# Fitting a nanobody to a helix-turn-helix protein

How can a binder cover an oily patch of helices while accommodating the acidic side chains and exposed backbone beside it? That is the problem posed by this site on a helix-turn-helix protein from Idiomarina.

Target sequence: MEDITLLKKGQLAEIFNTSVSSIERMMRDYNRLYKGGYESDAKRCCPSPVYFSGGGTVRFSVQDISSFLNHLDDIEVL

Starting nanobody: QVQLVESGGGLVQAGGSLRLSCAASGYTSSIKAYGWFRQAPGKEREGVAAMHTSIDVTLYADSVKGRFTISRDKGKNTVYLQMDSLKPEDTATYYCAAGNSLRSISSFTQWGQGTQVTVSS

In silico complex, binder last:
Amino acid sequence: MEDITLLKKGQLAEIFNTSVSSIERMMRDYNRLYKGGYESDAKRCCPSPVYFSGGGTVRFSVQDISSFLNHLDDIEVL
Amino acid sequence: QVQLVESGGGLVQAGGSLRLSCAASGYTSSIKAYGWFRQAPGKEREGVAAMHTSIDVTLYADSVKGRFTISRDKGKNTVYLQMDSLKPEDTATYYCAAGNSLRSISSFTQWGQGTQVTVSS
Repeated sequence: MEDITLLKKGQLAEIFNTSVSSIERMMRDYNRLYKGGYESDAKRCCPSPVYFSGGGTVRFSVQDISSFLNHLDDIEVL
Repeated sequence: QVQLVESGGGLVQAGGSLRLSCAASGYTSSIKAYGWFRQAPGKEREGVAAMHTSIDVTLYADSVKGRFTISRDKGKNTVYLQMDSLKPEDTATYYCAAGNSLRSISSFTQWGQGTQVTVSS
């Protein structure tokens, strides 16, 4: 039984009670930190994006979100 | 204004089960998220489980995954925490909380007074 669910960008915005634009800024910060080798910092910035073929579709792992209740007080919006 | 009242706590032997209830009343239509938190003496309050009211998502602390289940009865404005395979380290005061987001613990602005769960060996 898996507790992993993939959320659309708009669904993530809804559960965070924020705008899609804010999610997009979090994703940009994630990508910058991840490419720089700061994976832990990237994950604190945004739930890990998962990209589908073509790059036009993105989803977010609920598993990363599930860990946040103990640590997400450290997550900052851009 | 929202009121949250927990019930169902008690003393149980390790390996046992308990079901906590959280009855919400007042302006419950303003609630977008529910969560269960716990605090043991001398420790920081920690998130246990949470759910959103419209997006089908549930969140669990790693320490309780596979043992605890959060659920909601929308018709009764009641949120539950089913706790199975209980361990002594689950001993804590359990709090129900409500808010407008799953983003952080600070988004949970309404809190119950807590119910004690004690798990003995």

Structures and outcomes alike are computed, not measured, with each swap's effect inferred from a model's rating of the interface. Numbering runs sequentially along each chain, without an antibody scheme. All swaps are in the binder, and each step is compared with the working design, the best so far.

## Step 1: S to T at position 106

The binder's S106, in CDR3, only grazes the target's D73. What does an added methyl group do?

Result: The variant scores about level and is set aside. Threonine also just grazes D73, so the methyl probably has little to rest against.

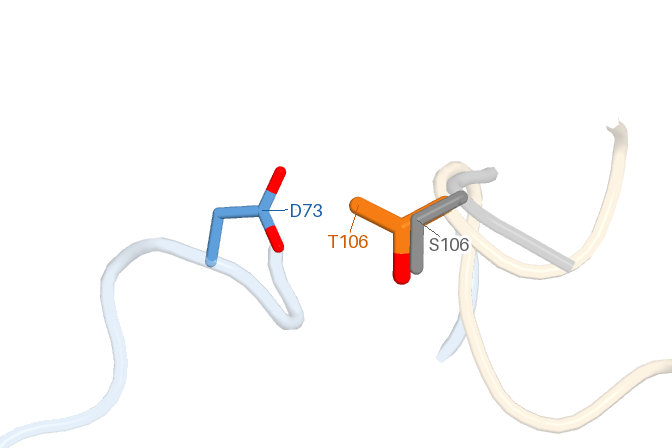
S to T at position 106 near D73, with the old side chain gray, the new one orange and the target blue. In every panel, a dashed line is a polar contact in that particular model; the text follows the consensus of the predictions, so the two can differ.

## Step 2: R to S at position 103

The binder's R103, in CDR3, lies against target F16 and V77. How does a short, polar side chain compare?

Result: This swap is predicted to destabilize the complex and is dropped. Serine scarcely reaches target I15 and F16, the binder shifts, and its L59 leaves target I65. Arginine's long stem probably supplies packing that serine cannot.

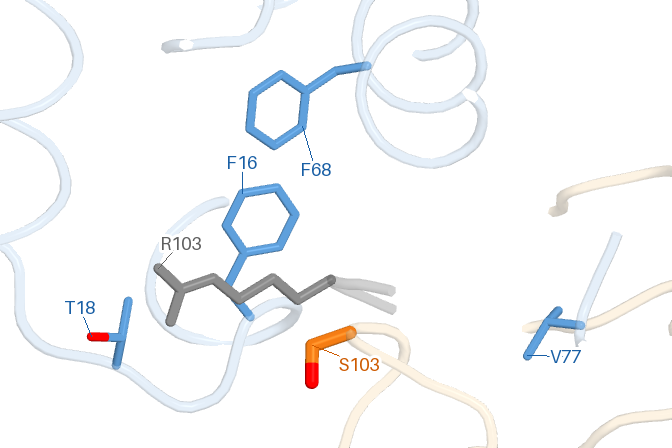
R to S at position 103, with target F16, T18, F68 and V77.

## Step 3: I to V at position 55, S to I at 104, I to V at 105

In CDR2, binder I55 rests on target Q11, E14 and I15. In CDR3, S104 skims target L72 and D73, while I105 leans on D73. What happens when all three change?

Result: The set is predicted to be tolerated, but is not adopted. In a shifted pose, V55 adds target L7, whereas the new CDR3 residues only brush the target around I75. Gains and losses may cancel.

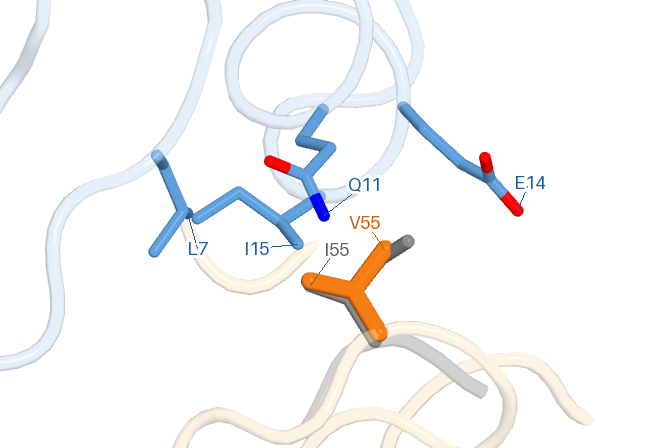
I to V at position 55, with target L7, Q11, E14 and I15.

## Step 4: R to Y at position 103

Binder R103 contacts target F16 and V77. How does an aromatic ring fare here?

Result: Tyrosine is predicted to stabilize the complex and enters the working design. The pose moves, and Y103 settles against target F16, F68 and L72. A broad ring likely suits this hydrophobic cluster better than a flexible, charged chain, even though binder G47 loses its backbone hydrogen bond to target N70.

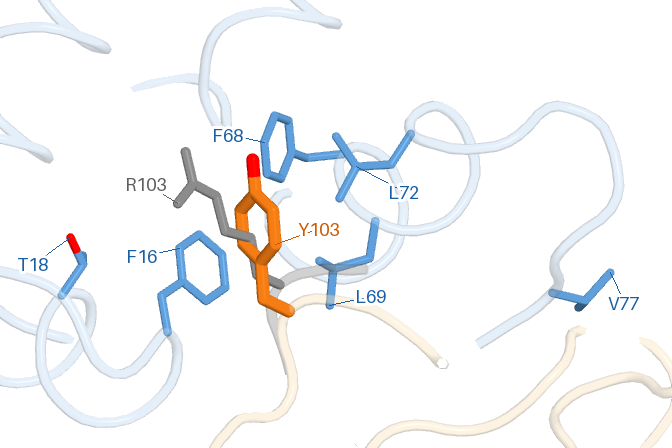
R to Y at position 103, with target F16, F68, L69, L72 and V77.

## Step 5: S to A at position 101

Binder S101, in CDR3, hydrogen-bonds to the backbone of target I15 and F16. What follows from removing its hydroxyl?

Result: The score is essentially unchanged, and serine stays. Alanine lies against F16 instead, suggesting that a small side chain can serve without those hydrogen bonds.

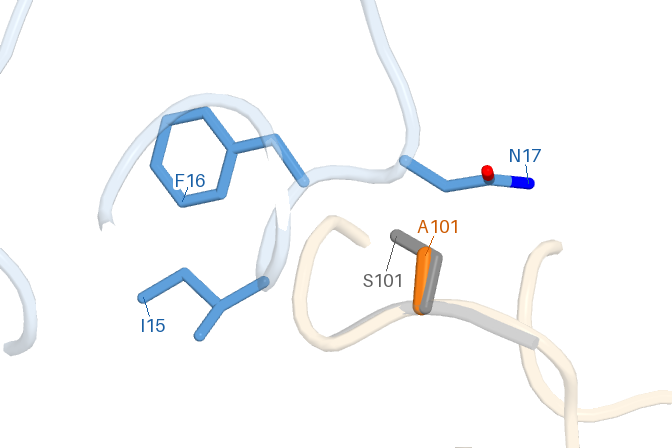
S to A at position 101, with target I15, F16 and N17.

## Step 6: Y to T at position 103

Binder Y103 spans target F16, F68 and L72. What does a smaller hydroxyl-bearing residue do?

Result: Threonine scores far below the working design and is discarded. It keeps only F16, and binder S101 loses its hydrogen bonds to the target backbone. As with serine, the side chain seems too short to cover the cluster.

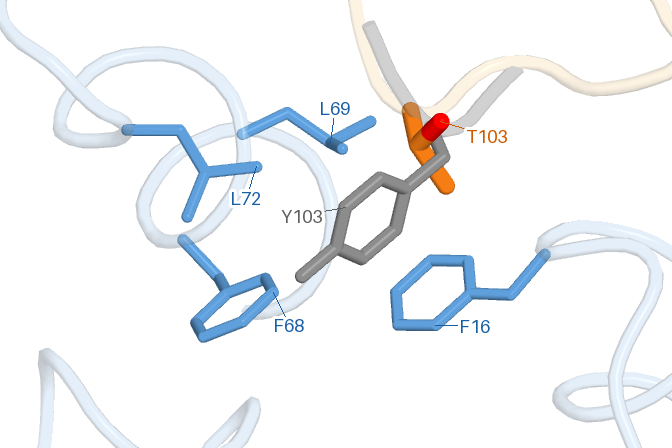
Y to T at position 103, with target F16, F68, L69 and L72.

## Step 7: L to F at position 102

Binder L102, in CDR3, nestles against target I15, and their backbones share a hydrogen bond. How does a larger hydrophobic residue compare?

Result: The swap is predicted to be severely damaging, so leucine remains. The model finds no reliable placement for the binder. Perhaps a rigid ring cannot fit where the backbones approach so closely.

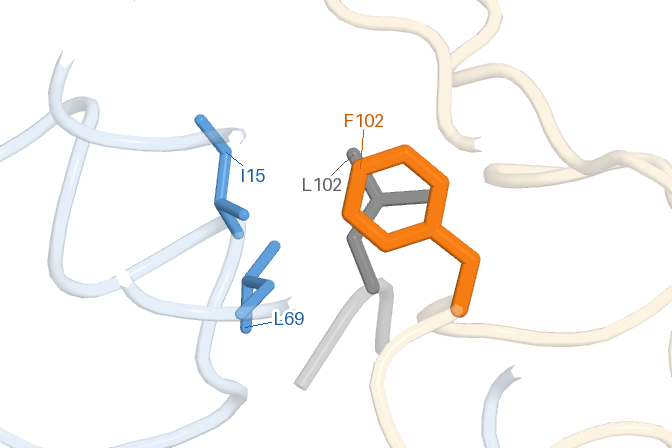
L to F at position 102, with target I15 and L69.

## Step 8: S to Y at position 101, L to R at 102, Y to R at 103

Binder S101 and L102 hydrogen-bond to the target backbone around I15, and Y103 covers target F16, F68 and L72. What comes of rewriting this stretch?

Result: The trio is predicted to destabilize the complex greatly and is dropped. No trustworthy pose emerges. Crowding and added charge near a hydrophobic surface are plausible causes, but no single swap can be blamed.

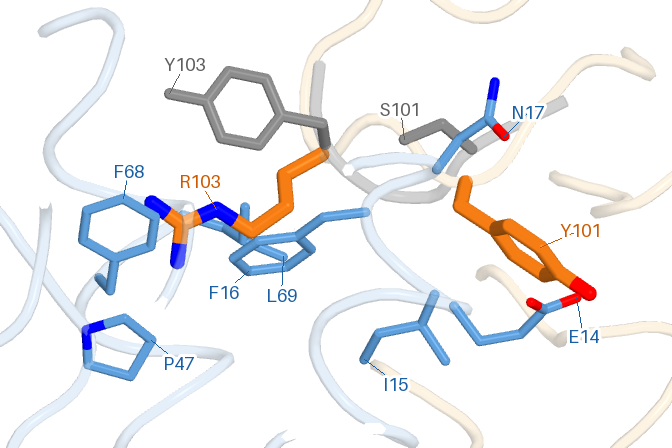
Y to R at position 103 and S to Y at 101, laid onto the earlier pose, with target I15, F16, N17 and F68.

## Step 9: V to L at position 57

Binder V57, in CDR2, touches target L7. What does an extra carbon change?

Result: Leucine scores below valine, which is retained. It meets target I15 and V62 instead, the pose shifts, and binder S101 loses its hydrogen bonds to the target backbone. The longer side chain may nudge the binder out of its fit.

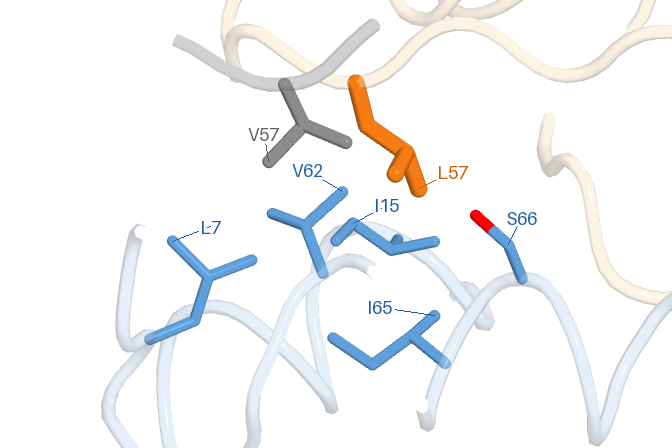
V to L at position 57, with target L7, I15 and V62.

## Step 10: S to D at position 101

Binder S101 bonds to the backbone of target I15 and F16. How does a carboxylate behave there?

Result: Aspartate is predicted to be highly damaging and is rejected. The binder's position becomes uncertain. Unlike neutral serine or alanine, aspartate would probably bring an unpaired charge up against backbone carbonyls.

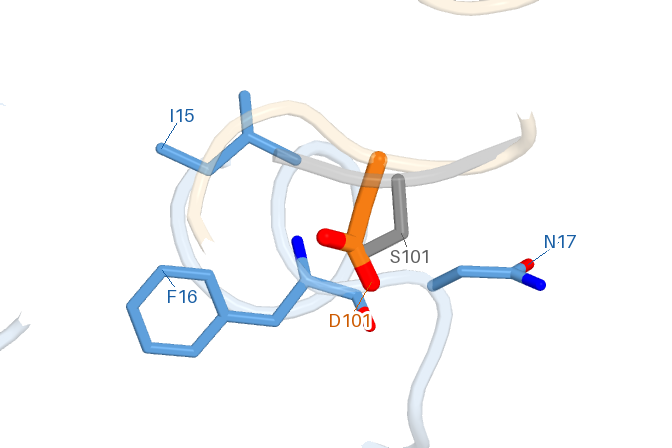
S to D at position 101, laid onto the earlier pose, with target I15, F16 and N17.

## Step 11: S to G at position 104

Binder S104 makes only glancing contact with target E76. What happens without its side chain?

Result: Glycine is predicted to be advantageous and joins the working design. In an adjusted pose, its backbone hydrogen-bonds to that of target F68. Binder K32 and G47 gain hydrogen bonds to target N17 and N70, respectively, and L59 regains target I65, although Y103 leaves target L72. Glycine's backbone freedom probably lets the loop sit closer.

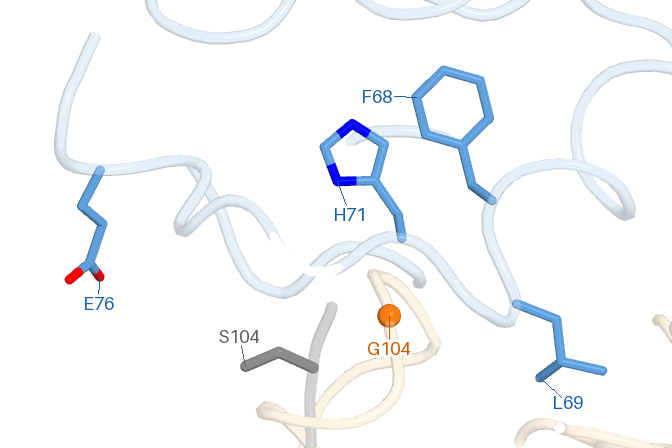
S to G at position 104, with target F68, L69, H71 and E76.

## Step 12: L to F at position 59

Binder L59, in CDR2, sits on target I65 and S66. How does a ring suit this helix?

Result: The variant scores below the working design and is left behind. F59 reaches target V62, I65 and L69, but the pose changes, and binder G47 and G104 lose their hydrogen bonds to the target. Local bulk seems to cost fit elsewhere.

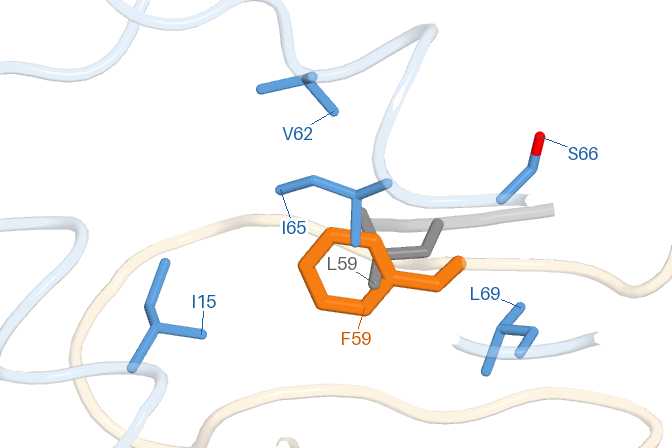
L to F at position 59, with target V62, I65, S66 and L69.

## Step 13: I to V at position 55, T to K at 58, I to V at 105

Binder I55 contacts target E14 and I15, T58 in CDR2 skims target V62, and I105 forms backbone hydrogen bonds with target L69 and H71. What is the joint effect?

Result: The combination scores about the same and is not kept. V55 adds target L7 and Q11, binder S54 bonds to target E14, and K58 still only skims V62. V105 loses the backbone bonds, which may offset the gains in CDR2.

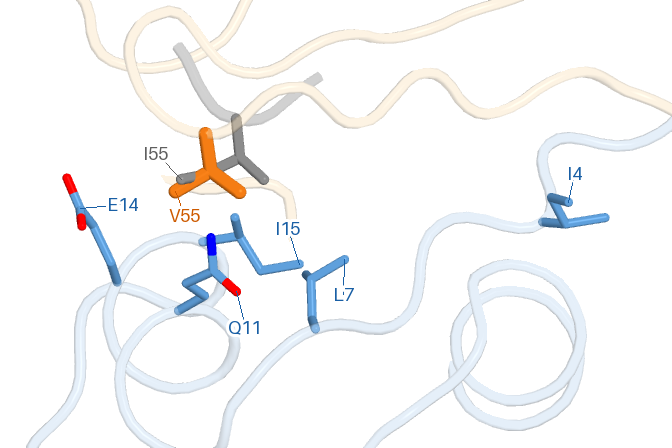
I to V at position 55, with target L7, Q11, E14 and I15.

## Step 14: D to P at position 56

Binder D56, in CDR2, has no consistent partner on the target. What does stiffening the backbone do?

Result: Proline is predicted to destabilize the complex, and aspartate stays. P56 finds no lasting partner either, while the pose shifts and binder K32, G47 and L59 lose contacts. With these neighbors, proline may bend the loop unfavorably.

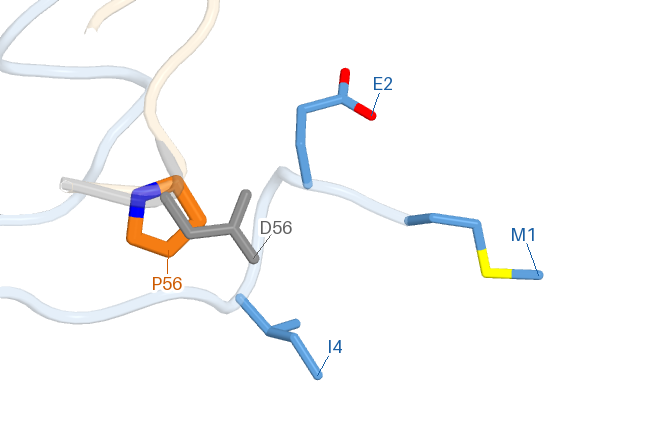
D to P at position 56, with target M1, E2 and I4.

## Step 15: I to K at position 55

Binder I55 rests on target E14 and I15. How does a positive charge fare beside the glutamate?

Result: Lysine scores below isoleucine and is passed over. It keeps both contacts and forms a salt bridge with E14, while binder V57 leaves target V62. The ion pair may not repay the loss of a compact hydrophobic side chain.

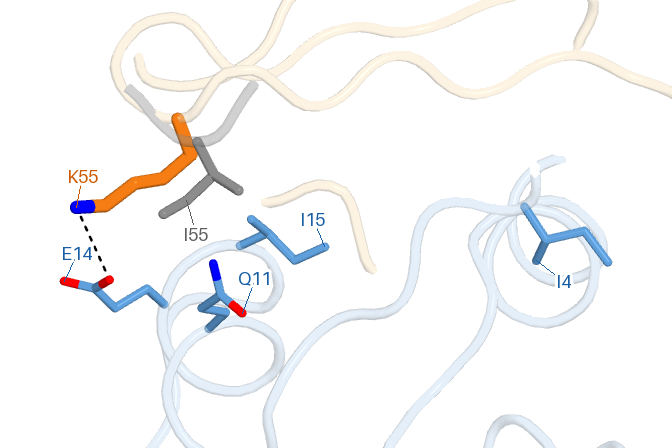
I to K at position 55, with target Q11, E14 and I15.

## Step 16: I to F at position 55

What if binder I55, on target E14 and I15, becomes aromatic?

Result: The swap is predicted to be damaging and is not retained. F55 adds target Q11, but binder Y60 loses a backbone hydrogen bond to target S66. The contacts do not clearly explain the drop.

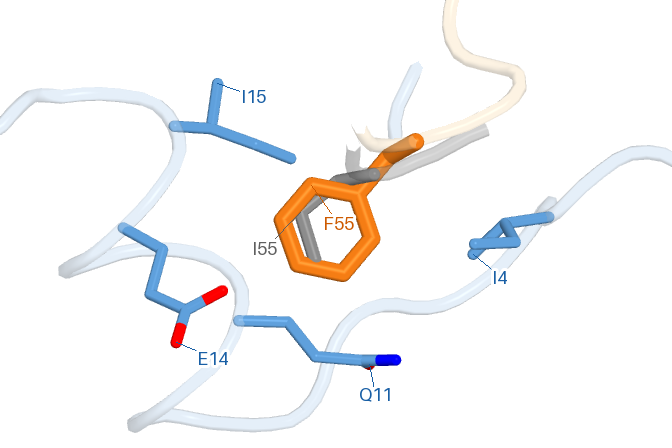
I to F at position 55, with target Q11, E14 and I15.

## Step 17: L to Y at position 102

Binder L102 holds target I15 through both side chain and backbone. What does a ring with a hydroxyl do?

Result: Tyrosine scores far below leucine and is discarded. As with phenylalanine, no dependable pose appears, strengthening the inference that there is no room for a ring.

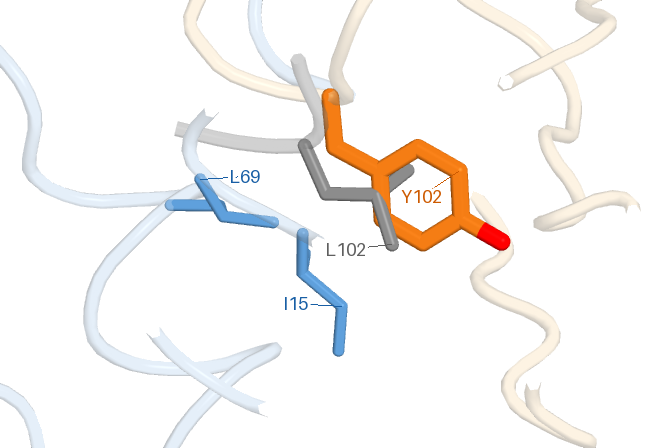
L to Y at position 102, with target I15 and L69.

## Step 18: I to V at position 55, D to P at 56, T to K at 58

Binder I55 touches target E14 and I15, D56 lacks a steady partner, and T58 skims target V62. How do these CDR2 swaps act together?

Result: The set is predicted to stabilize the complex and becomes the working design. V55 adds target Q11, P56 rests on target I4 with a hydrogen bond between their backbones, and K58 forms a salt bridge with target D3. Binder S54 bonds to target E14, while K32 loses its bond to target N17. Proline alone scores lower, and V55 and K58 bring no gain alongside V105, so the benefit seems to depend on the combination.

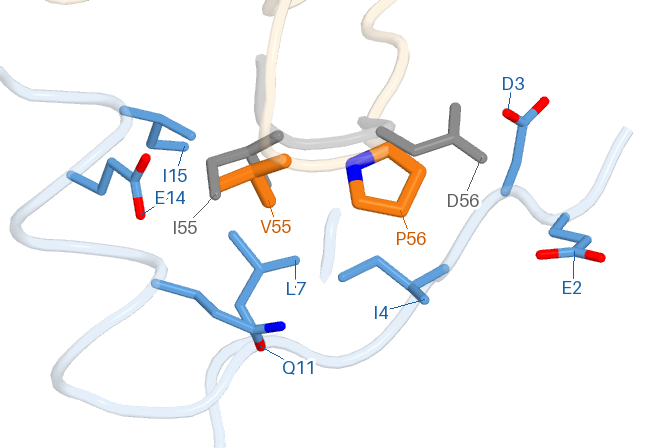
I to V at position 55 and D to P at 56, with target D3, I4, Q11, E14 and I15.

## The resulting design

The best design overall carries V55, P56, K58, Y103 and G104. It scores far above the starting nanobody, with a confidently predicted interface.

Final sequence: QVQLVESGGGLVQAGGSLRLSCAASGYTSSIKAYGWFRQAPGKEREGVAAMHTSVPVKLYADSVKGRFTISRDKGKNTVYLQMDSLKPEDTATYYCAAGNSLYGISSFTQWGQGTQVTVSS

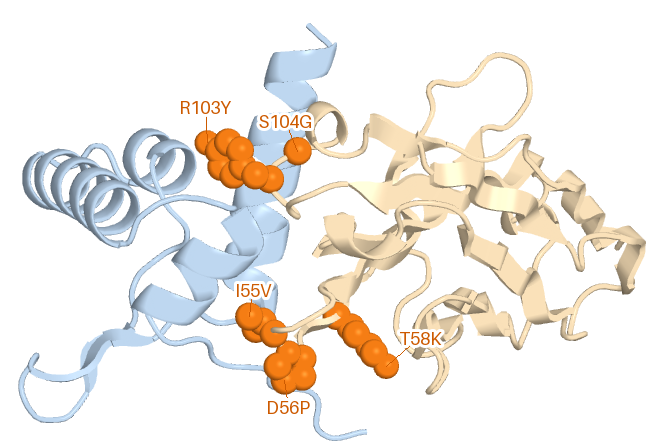
The final complex, with the target pale blue, the binder pale orange and the changed side chains as orange spheres.

## What does this target want from a binder?

In CDR3, the predictions favor a small, neutral residue at 101, leucine at 102 against target I15, and tyrosine at 103 across target F16, F68 and L72. Glycine is favored at 104, probably for its flexibility.

In CDR2, they favor modest aliphatic side chains: valine or isoleucine at 55, valine at 57 and leucine at 59, covering target L7, I15 and I65. Binder H52 and S54 meet target E14. Proline at 56 and lysine at 58, introduced together with valine at 55, extend the interface to target I4 and D3.

The predictions argue most strongly against aspartate at 101, rings at 102 and short side chains at 103. They also disfavor lysine or phenylalanine at 55, leucine at 57, phenylalanine at 59 and proline at 56 on its own. An added contact, even a salt bridge, is best judged by what happens to the rest of the modelled interface.